Editing an antibody Fv against an SDR family oxidoreductase

The target is an SDR family NAD(P)-dependent oxidoreductase from Bacillota, possibly just one domain of it.

Target sequence: MKNILITGAANGIGYYLARQLLSEGYNVTVLDLKTDNLSSLCEEYDSLFSLTCDVRDLKQMEICVSKSVKKYGSIDCAVHNA

Starting Fv, numbered sequentially along each chain: VH: QVQLVQSGAEVKKPGSSVKVSCKASGGIFRALDISWVRQAPGQGLEWMGWISIAEDETNYAQKFQGRVIITADESSNTAYMELNSLKSEDTAVYYCAKVYSNQYDVKLDPIFRFFNIWGQGTMVTVSS VL: DIVLTQTPLSLPVSLGDQASISCRSSQSLLHSNGNNYLHWYLQKPGQSPKLLIYKASNRASGVPDRFSGSGSGTDFTLKISRVEAEDLGVYFCSQSVHNPPVTFGAGTKLELK

Predicted starting complex, target first:
């Protein structure tokens, strides 16, 4: 099962991409500074993992990547949309 | 959509143990966090403990510490709750529930928030 | 452990009434991220509990808009603007602000007069 990481996907084009990938059966990890508007999508899809973090902070990024990998396995693709 | 189906009703004698199963379908089992909650007849809800399968982590309510064991088997997509040294006061309906765990703030570690999907419940009766 | 106190324990109503249920917490449920980790469940007779409101004021999927949650810190309220027969049952509040334990209120039974 593929694990797709997307930065900046709480809104806009990134949100639409995340929703499309979820509907196609991918696991999706979203990193954004604010993720409150993802709560309903997270309720709909167990394959969506939303992490509030600052992607410019390497320590936070390491934590986010580790949590995504524990949940869905190795990251197959990363989309930087921030 | 995740669905949780529990094992059937059980009648047990005091001093014995019970192991209730909770089979998950329609999702990614490793990604689930599963909580166990019981309800004695005519009573309220009582949280027993939880497991984070991905983090390989369990935590138990203090009341049940030492008597409850919560496990998960990824090969069968099934979580288990075992309660040992049963007493008549343990007569209850036992529920498994999926914890909403798909959102985290990395600074705050908010692993468990609320239970958004519940199993149908398993009646366990403890009588001599 | 955080204690949740629900009032009233029994709430007799007529269909069409407004209903209001209180949940008070022994400690603040307001997290540093600005969210209140107070949730409401409805258990209809003979059924499993069902999530109604999460994080004080957010309706779960499929929950009618006659249900609303409000409050912050230690005092929370669930309101039903016009009670329908399908709303009868026991309402529980629950907190998850600390990780763990999770605790529940004793419940409020919404029942016909």
């Amino acid at each position: 099962m593929k694990n797709i990481l997307i930065t900046g996907a709480a809104n806009g084009i990134g949100y639409y991409l995340a929703r499309q990938l979820l509907s196609e059966g991918y696991n999706v990890t979203v990193l954004d500074l604010k993720t409150d508007n993802l709560s309903s999508l997270c309720e709909e899809y167990d394959s969506l993992f939303s992490l509030t973090c600052d992607v410019r902070d390497l320590k936070q990024m390491e934590i986010c990547v580790s949590k995504s990998v524990k949940k869905y396995g190795s990251i197959d693709c990363a989309v930087h949309n921030a | 959509q995740v669905q949780l189906v529990q094992s059937g009703a059980e009648v047990k004698k005091p001093g014995s143990s019970v192991k209730v199963s909770c089979k998950a379908s329609g999702g990614i089992f490793r990604a689930l966090d599963i909580s166990w909650v019981r309800q004695a007849p005519g009573q309220g809800l009582e949280w027993m403990g939880w497991i984070s399968i991905a983090e390989d982590e369990t935590n138990y309510a203090q009341k049940f510490q030492g008597r409850v064991i919560i496990t998960a088997d990824e090969s069968s997509n099934t979580a288990y709750m075992e309660l040992n040294s049963l007493k008549s006061e343990d007569t209850a309906v036992y529920y498994c529930a999926k914890v909403y765990s798909n959102q985290y703030d990395v600074k705050l570690d908010p692993i468990f928030r609320f239970f958004n999907i519940w199993g149908q419940g398993t009646m366990v009766t403890v009588s001599s | 452990d955080i204690v949740l106190t629900q009032t009233p324990l029994s709430l007799p109503v007529s269909l069409g009434d407004q209903a209001s249920i209180s949940c008070r917490s022994s400690q603040s449920l307001l997290h540093s991220n600005g969210n209140n980790y107070l949730h409401w469940y409805l258990q209809k007779p003979g059924q499993s509990p069902k999530l109604l409101i999460y994080k004080a004021s957010n309706r779960a999927s499929g929950v009618p808009d006659r249900f609303s949650g409000s409050g912050s810190g230690t005092d929370f309220t669930l309101k039903i603007s016009r009670v329908e027969a399908e709303d009868l049952g026991v309402y529980f509040c629950s907190q998850s602000v600390h990780n763990p334990p999770v605790t529940f209120g004793a419940g409020t039974k919404l029942e016909l007069k």

All structures and binding changes here are computed, with a model judging predicted interfaces, and none is measured.

Round 1. The edit is heavy-chain Tyr104 to Trp. This CDR-H3 tyrosine lies against target Phe49 and Leu51, and its backbone hydrogen-bonds to that of target Ser50 and Thr52, as neighboring strands do. The edit is predicted to be neutral, so the starting design remains the incumbent. Trp keeps those contacts and also reaches target Ile63 and Lys67, suggesting that there is room for a larger ring but little reward for it.

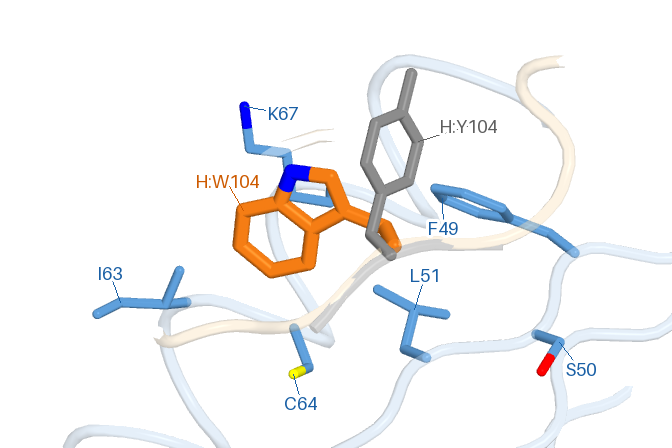
Heavy-chain Tyr104 to Trp beside target Phe49, Leu51, Ile63 and Lys67, with the old side chain gray, the new one orange and target residues blue. Throughout, dashed lines are the polar contacts of just the one model drawn; some don't hold up in repeat predictions, and the text doesn't count them.

Round 2. Heavy-chain Arg30 to Gln, Ser101 to Asp and Val106 to Ile come with light-chain Lys55 to Tyr. Arg30 hydrogen-bonds to the target Lys70 backbone, while Val106 pairs backbones with target Thr52 and nestles against Cys53, Gln60, Ile63 and Cys64. Ser101 only grazes target Phe49 and Lys71, as Lys55 does target Ser39. Predicted affinity decreases, and the set is dropped. The variant cannot be placed reliably, so its contacts are unknown. Crowding by the larger Ile is one possibility, but any of the edits could be responsible.

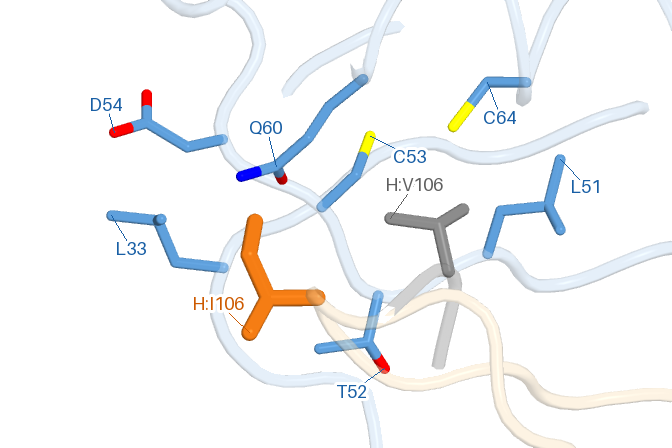
Heavy-chain Val106 to Ile near target Thr52, Cys53, Gln60 and Cys64, with the variant laid onto the earlier design's pose.

Round 3. The heavy-chain edits are Arg30 to Lys, Ala31 to Thr, Gln103 to Val and Asp105 to Lys. Near Arg30's bond to target Lys70, Ala31 touches target Lys71 and Tyr72 and hydrogen-bonds to Lys71 through its own backbone. Gln103 hydrogen-bonds to target Ser39 and the Thr35 backbone, and Asp105 rests on target Thr52. The combination is predicted to be severely damaging and is discarded. Again the model finds no dependable binding position. Val cannot reproduce the side-chain hydrogen bonds of Gln, a plausible cost, though the charge reversal at 105 and the other edits may contribute.

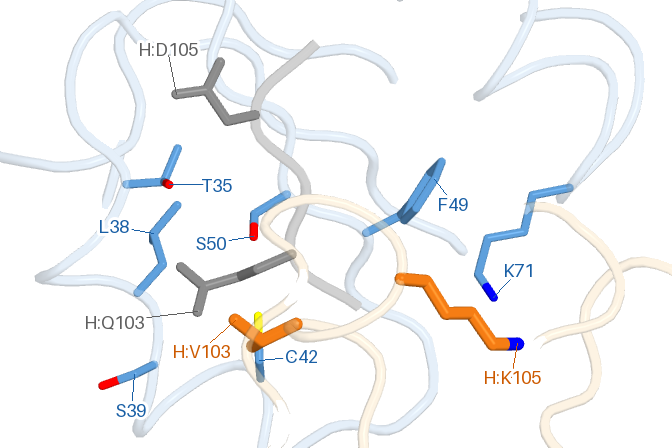
Heavy-chain Gln103 to Val and Asp105 to Lys, with target Thr35, Ser39, Cys42 and Ser50.

Round 4. Heavy-chain Tyr104 to His puts a smaller, more polar ring where tyrosine meets target Phe49 and Leu51. Predicted affinity is essentially unchanged, and Tyr stays. His loses Phe49 but retains Leu51 and the backbone bonds to target Ser50 and Thr52. Taken with Trp, this suggests that backbone pairing matters more here than ring size.

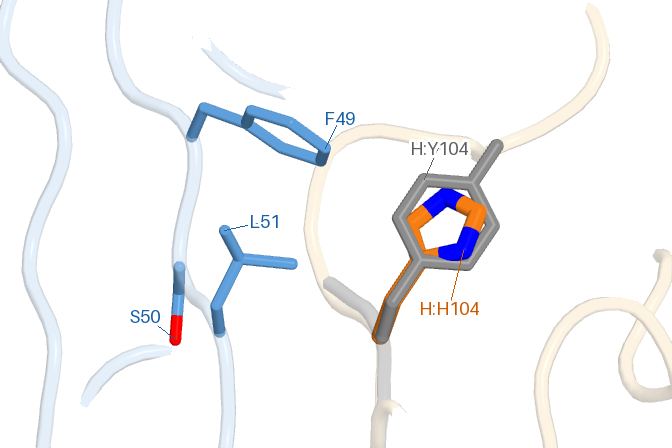
Heavy-chain Tyr104 to His beside target Phe49, Ser50 and Leu51.

Round 5. Light-chain Ser61 to Asp changes a CDR-L2 residue that just brushes target Glu43. The edit is predicted to be tolerated, with no gain, and is not kept. Asp61 hydrogen-bonds to Glu43 through its backbone, while heavy-chain Asn102 loses its bond to the target Tyr45 backbone. These may cancel, and the new bond makes no use of the acidic side chain.

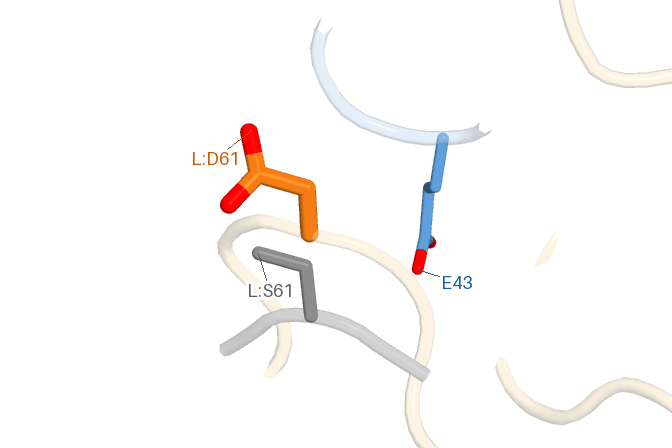
Light-chain Ser61 to Asp next to target Glu43.

Round 6. Heavy-chain Asn116 to Arg is combined with light-chain Asn35 to Tyr, Asn58 to Thr and Val97 to Leu. Asn116 makes only glancing contact with target Glu43, and Asn35 with target Asp36. The other two have no persistent target contact. Predicted affinity increases, and all four edits enter the new incumbent. Arg116 lies along Glu43 and hydrogen-bonds to its backbone, Tyr35 both touches and hydrogen-bonds to Asp36, and Thr58 and Leu97 remain uninvolved. Longer hydrogen-bond donors reaching acidic residues are a likely explanation, although no edit is tested alone.

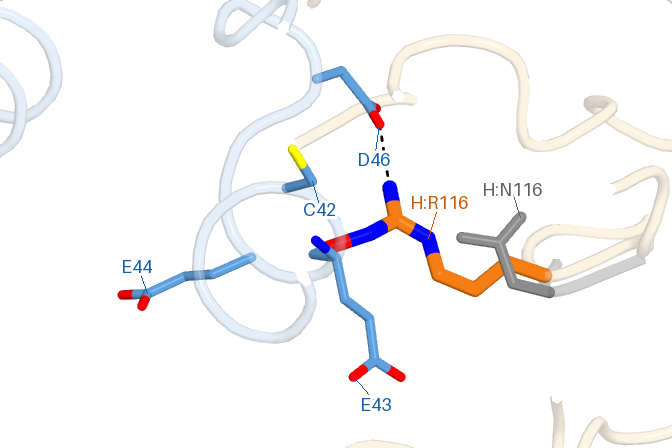
Heavy-chain Asn116 to Arg near target Cys42, Glu43, Glu44 and Asp46.

Round 7. Heavy-chain Tyr100 to Trp, Ser101 to Ala and Tyr104 to Phe accompany light-chain Tyr35 to Phe. In the incumbent, Tyr100 touches target Cys42, Ser101 hydrogen-bonds to target Lys71, Tyr104 contacts target Phe49, Leu51 and Lys67, and Tyr35 bonds to target Asp36. The set is predicted to impair binding, so the incumbent stands. Trp100 adds contact with target Glu43 and Phe104 loses Phe49, while Ala101 and Phe35 give up their hydrogen bonds. Removing those hydroxyls may be the main cost, but the effects cannot be separated.

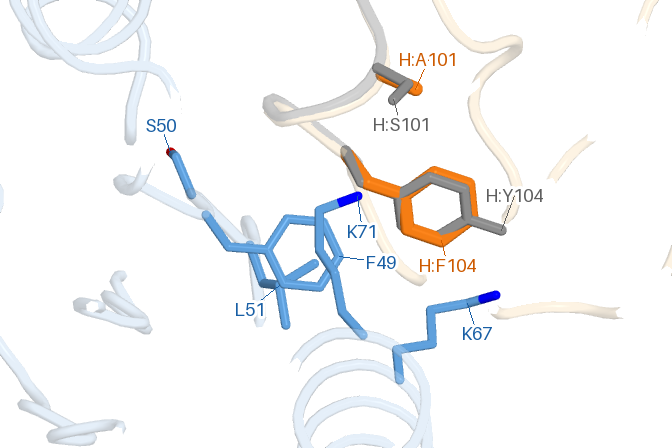
Heavy-chain Tyr104 to Phe and Ser101 to Ala, with target Phe49, Leu51, Lys67 and Lys71.

Round 8. Heavy-chain Ile111 to Pro alters a CDR-H3 residue with no lasting hold on the target. This edit is predicted to be deleterious and is rejected. Pro makes no steady contact either, so contacts do not explain the loss. Proline restricts the backbone and lacks an amide hydrogen, which might disturb the loop's shape.

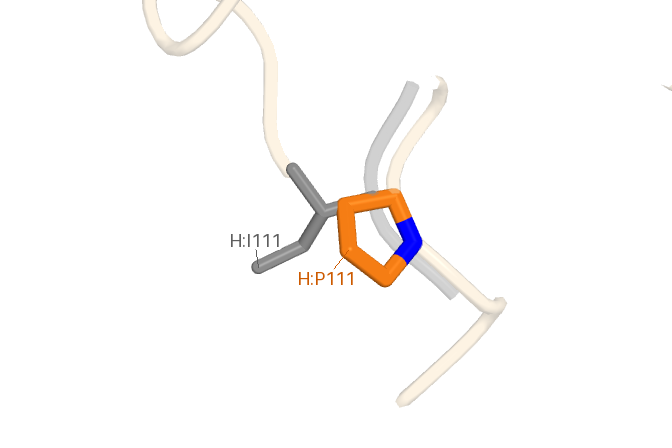
Heavy-chain Ile111 to Pro, with no target residue close enough to draw.

Round 9. Next is heavy-chain Ile28 to Thr in CDR-H1, where Ile now skims target Asn27 and Tyr72. The result is predicted to be neutral, and Ile remains. Thr keeps only the faint Asn27 contact, and heavy-chain Gln103 loses a hydrogen bond to target Ser50. Position 28 is probably too peripheral for this change to count.

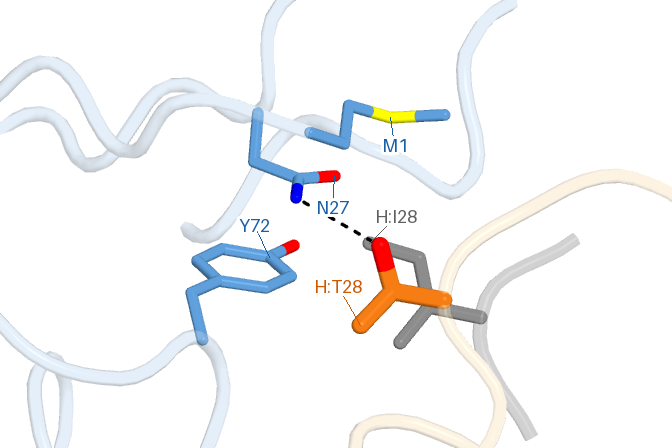
Heavy-chain Ile28 to Thr near target Met1, Asn27 and Tyr72.

Round 10. Heavy-chain Pro110 to Phe replaces a CDR-H3 residue that does not consistently touch the target. The edit is predicted to improve binding and joins the incumbent. Phe has no steady target contact either, and heavy-chain Gln103 loses its hydrogen bond to target Ser50, so the contacts leave the gain unexplained. A freer backbone or better packing within the antibody might help the loop settle.

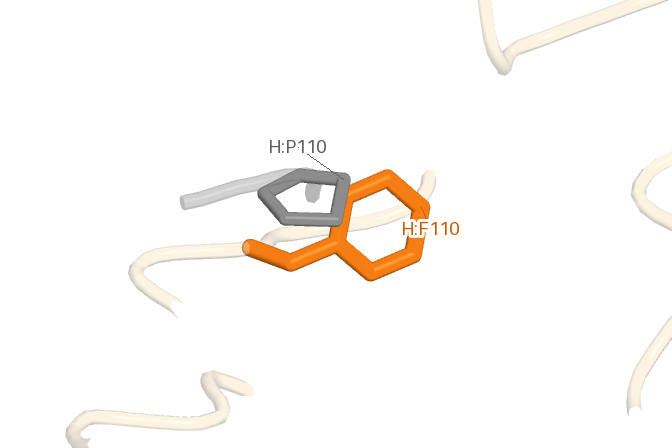
Heavy-chain Pro110 to Phe, with no target residue near enough to show.

Round 11. Light-chain Asn99 to Thr edits a CDR-L3 position without regular target contact. Predicted affinity holds about level, and the edit is left out. Thr is equally uninvolved, as seems reasonable for an exchange of small polar residues outside the interface.

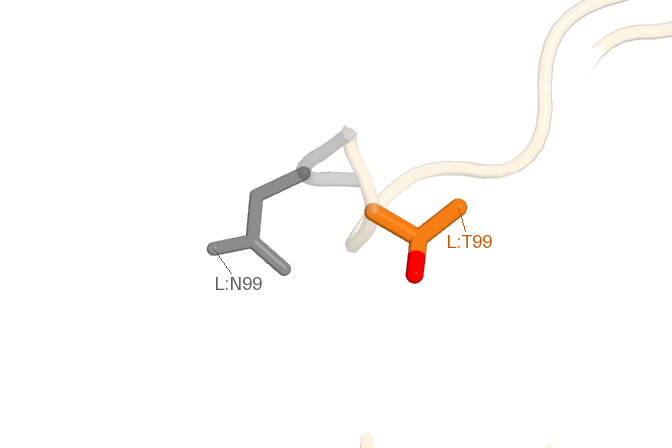
Light-chain Asn99 to Thr, with no target residue within drawing range.

Round 12. Heavy-chain Thr58 to Ile changes a CDR-H2 residue that has no stable contact with the target. It is predicted to be advantageous, giving a new incumbent. Ile58 also stays clear, while heavy-chain Asn102 loses its hydrogen bond to the target Cys42 backbone and its contact with Phe49. Those losses cannot explain a gain. Swapping a hydroxyl for hydrocarbon might improve local packing in the antibody, but that is conjecture.

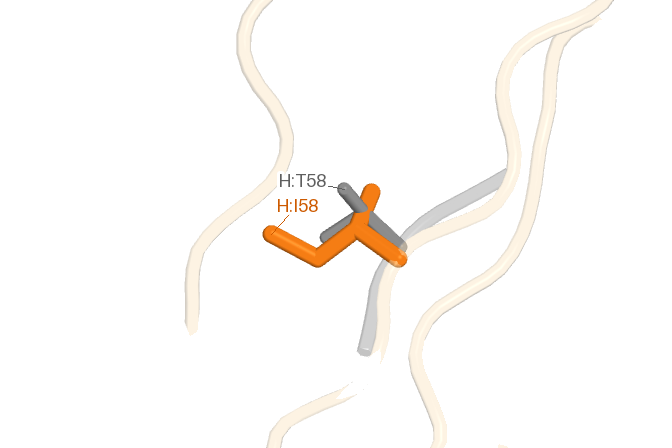
Heavy-chain Thr58 to Ile, with no target residue close enough to appear.

Round 13. Heavy-chain Ala54 to Ile, Lys98 to Asp and Tyr104 to Phe are joined by light-chain Tyr35 to Leu. Ala54 lightly touches target Lys70 and Lys71, Lys98 forms a salt bridge with target Asp46, Tyr104 rests against target Leu51 and Lys67, and Tyr35 hydrogen-bonds to target Asp36. Predicted affinity decreases sharply, and none is kept. Asp98 loses the salt bridge and Leu35 the hydrogen bond, while Phe104 preserves the tyrosine's contacts. Ile54 presses against both lysines, and heavy-chain Arg30 and Ala31 lose their bonds to them. Placing an acid near Asp46 is a strong suspect, though the other losses could matter too.

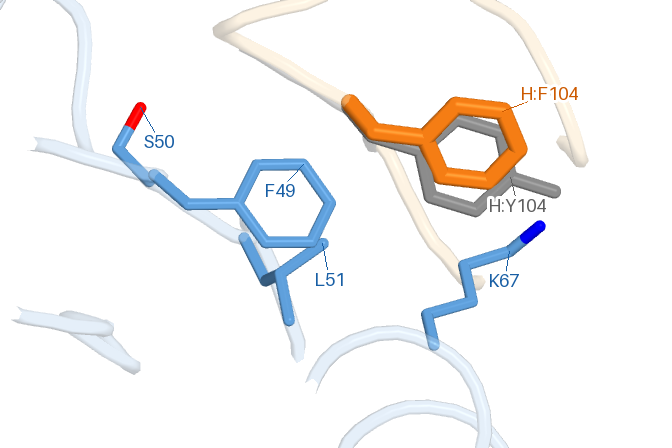
Heavy-chain Tyr104 to Phe beside target Phe49, Ser50, Leu51 and Lys67.

Round 14. This round makes heavy-chain Arg30 to Asn, Leu32 to Tyr, Tyr100 to Arg and Tyr104 to Val. Arg30 bonds to the target Lys70 backbone, Leu32 has no steady partner, Tyr100 covers target Cys42 and Glu43, and Tyr104 meets target Leu51 and Lys67. Together the edits are predicted to be deleterious, leaving the incumbent in place. Asn30 keeps the bond, Tyr32 stays uninvolved, and Val104 trades Lys67 for Phe49 with its backbone pairing intact. Arg100 gains a salt bridge to Glu43 and a bond to the target Ser39 backbone, and heavy-chain Asn102 gains bonds too, while heavy-chain Lys98 and Arg116 lose some packing. The contacts give no clear cause, though losing aromatic rings at 100 and 104 may contribute.

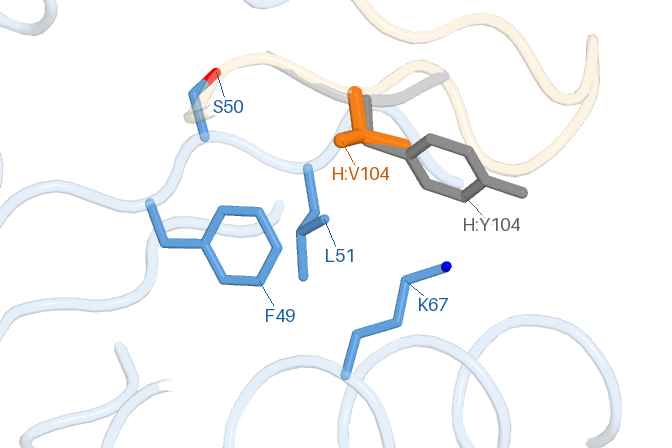
Heavy-chain Tyr104 to Val beside target Phe49, Ser50, Leu51 and Lys67.

Round 15. Heavy-chain Val99 to Leu changes a residue between Lys98 and Tyr100 that has no steady target contact itself. The edit is predicted to impair binding, so Val stays. Leu does not engage the target, and heavy-chain Gln103 no longer rests against target Ser50. The longer, differently branched side chain may shift the base of CDR-H3.

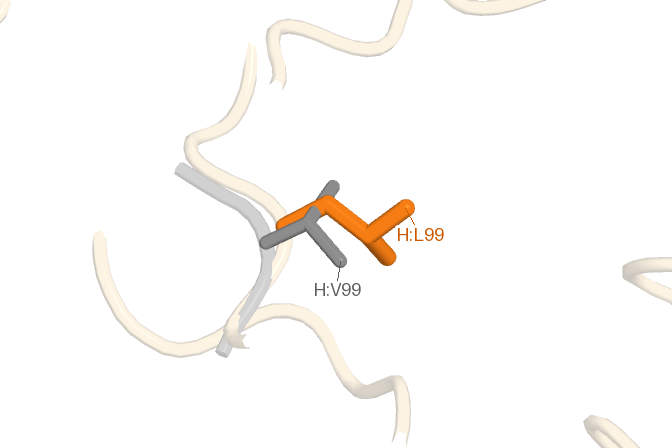
Heavy-chain Val99 to Leu, with no target residue near enough to draw.

Round 16. Heavy-chain Tyr100 to Phe removes the hydroxyl from the ring lying on target Cys42 and Glu43. The change is predicted to be neutral, and Tyr is retained. Phe makes the same contacts, suggesting that the ring does the work here.

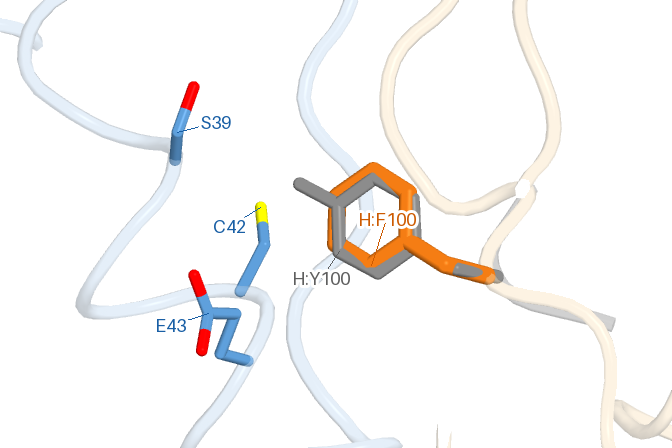
Heavy-chain Tyr100 to Phe near target Ser39, Cys42 and Glu43.

Round 17. Light-chain Val102 to Ile enlarges a CDR-L3 residue outside the contact area. Predicted affinity stays about the same, and the incumbent is unchanged. Ile finds no steady target partner, and the extra carbon apparently fits without consequence.

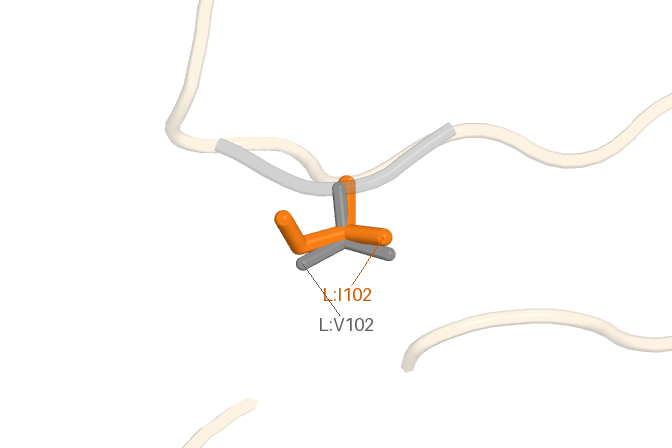
Light-chain Val102 to Ile, with no target residue close enough to show.

Round 18. Heavy-chain Arg30 to Pro, Ser101 to Asn and Val106 to Gln come with light-chain Tyr54 to Arg. Arg30 bonds to target Lys70, Ser101 grazes target Phe49 and Lys71, and Val106 pairs with target Thr52 while touching Cys53, Gln60 and Ile63. The framework residue Tyr54 lies on target Ser39 and Glu43, hydrogen-bonding to the latter. The set is predicted to be damaging and is dropped. Asn101 gains hydrogen bonds to Lys71 and Arg54 a salt bridge to Glu43, but Arg54 leaves Ser39, Pro30 loses the Lys70 bond, and Gln106 keeps only Gln60. Lost backbone pairing and nonpolar contact at 106 plausibly outweigh the gains, though that edit is not isolated.

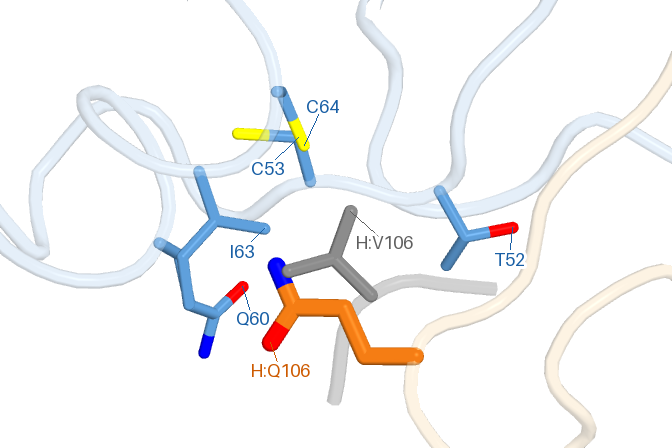
Heavy-chain Val106 to Gln near target Thr52, Cys53, Gln60, Ile63 and Cys64.

The best design overall is the incumbent from round 12. It carries heavy-chain Thr58 to Ile, Pro110 to Phe and Asn116 to Arg, plus light-chain Asn35 to Tyr, Asn58 to Thr and Val97 to Leu. Its interface is modelled with confidence, and its predicted affinity is far higher than the starting design's.

Final design: VH: QVQLVQSGAEVKKPGSSVKVSCKASGGIFRALDISWVRQAPGQGLEWMGWISIAEDEINYAQKFQGRVIITADESSNTAYMELNSLKSEDTAVYYCAKVYSNQYDVKLDFIFRFFRIWGQGTMVTVSS VL: DIVLTQTPLSLPVSLGDQASISCRSSQSLLHSNGYNYLHWYLQKPGQSPKLLIYKASTRASGVPDRFSGSGSGTDFTLKISRVEAEDLGVYFCSQSLHNPPVTFGAGTKLELK

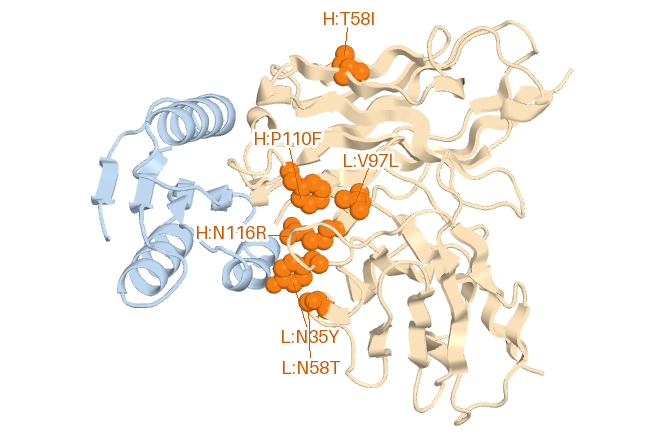
The whole final complex, with the target pale blue, the binder pale orange and side chains that differ from the start as orange spheres.

The predictions favor a CDR-H3 that pairs with the target strand at Ser50 to Thr52 through the backbones of heavy-chain Asn102, Tyr104 and Val106. In the heavy chain, position 104 accepts Tyr, Trp or His, and position 100 accepts Tyr or Phe. A compact nonpolar residue appears to suit 106, and Gln103 supplies hydrogen bonds to target Thr35 and Ser39.

Around that core, the predictions favor complementary polar groups. Heavy-chain Lys98 and Arg116 both form salt bridges with target Asp46, while light-chain Tyr35 and Tyr54 hydrogen-bond to target Asp36 and Glu43. Heavy-chain Glu55 pairs with target Lys67 and Lys70, and heavy-chain Arg30 and Ala31 hold target Lys70 and Lys71.

Residues outside direct contact matter too: in the heavy chain, the predictions favor Phe110 and Ile58 and disfavor Pro111 and Leu99. With less certainty, since these edits come in groups, they also argue against an acid at heavy-chain 98, replacing heavy-chain Gln103 or Val106, and removing the hydroxyl of light-chain Tyr35.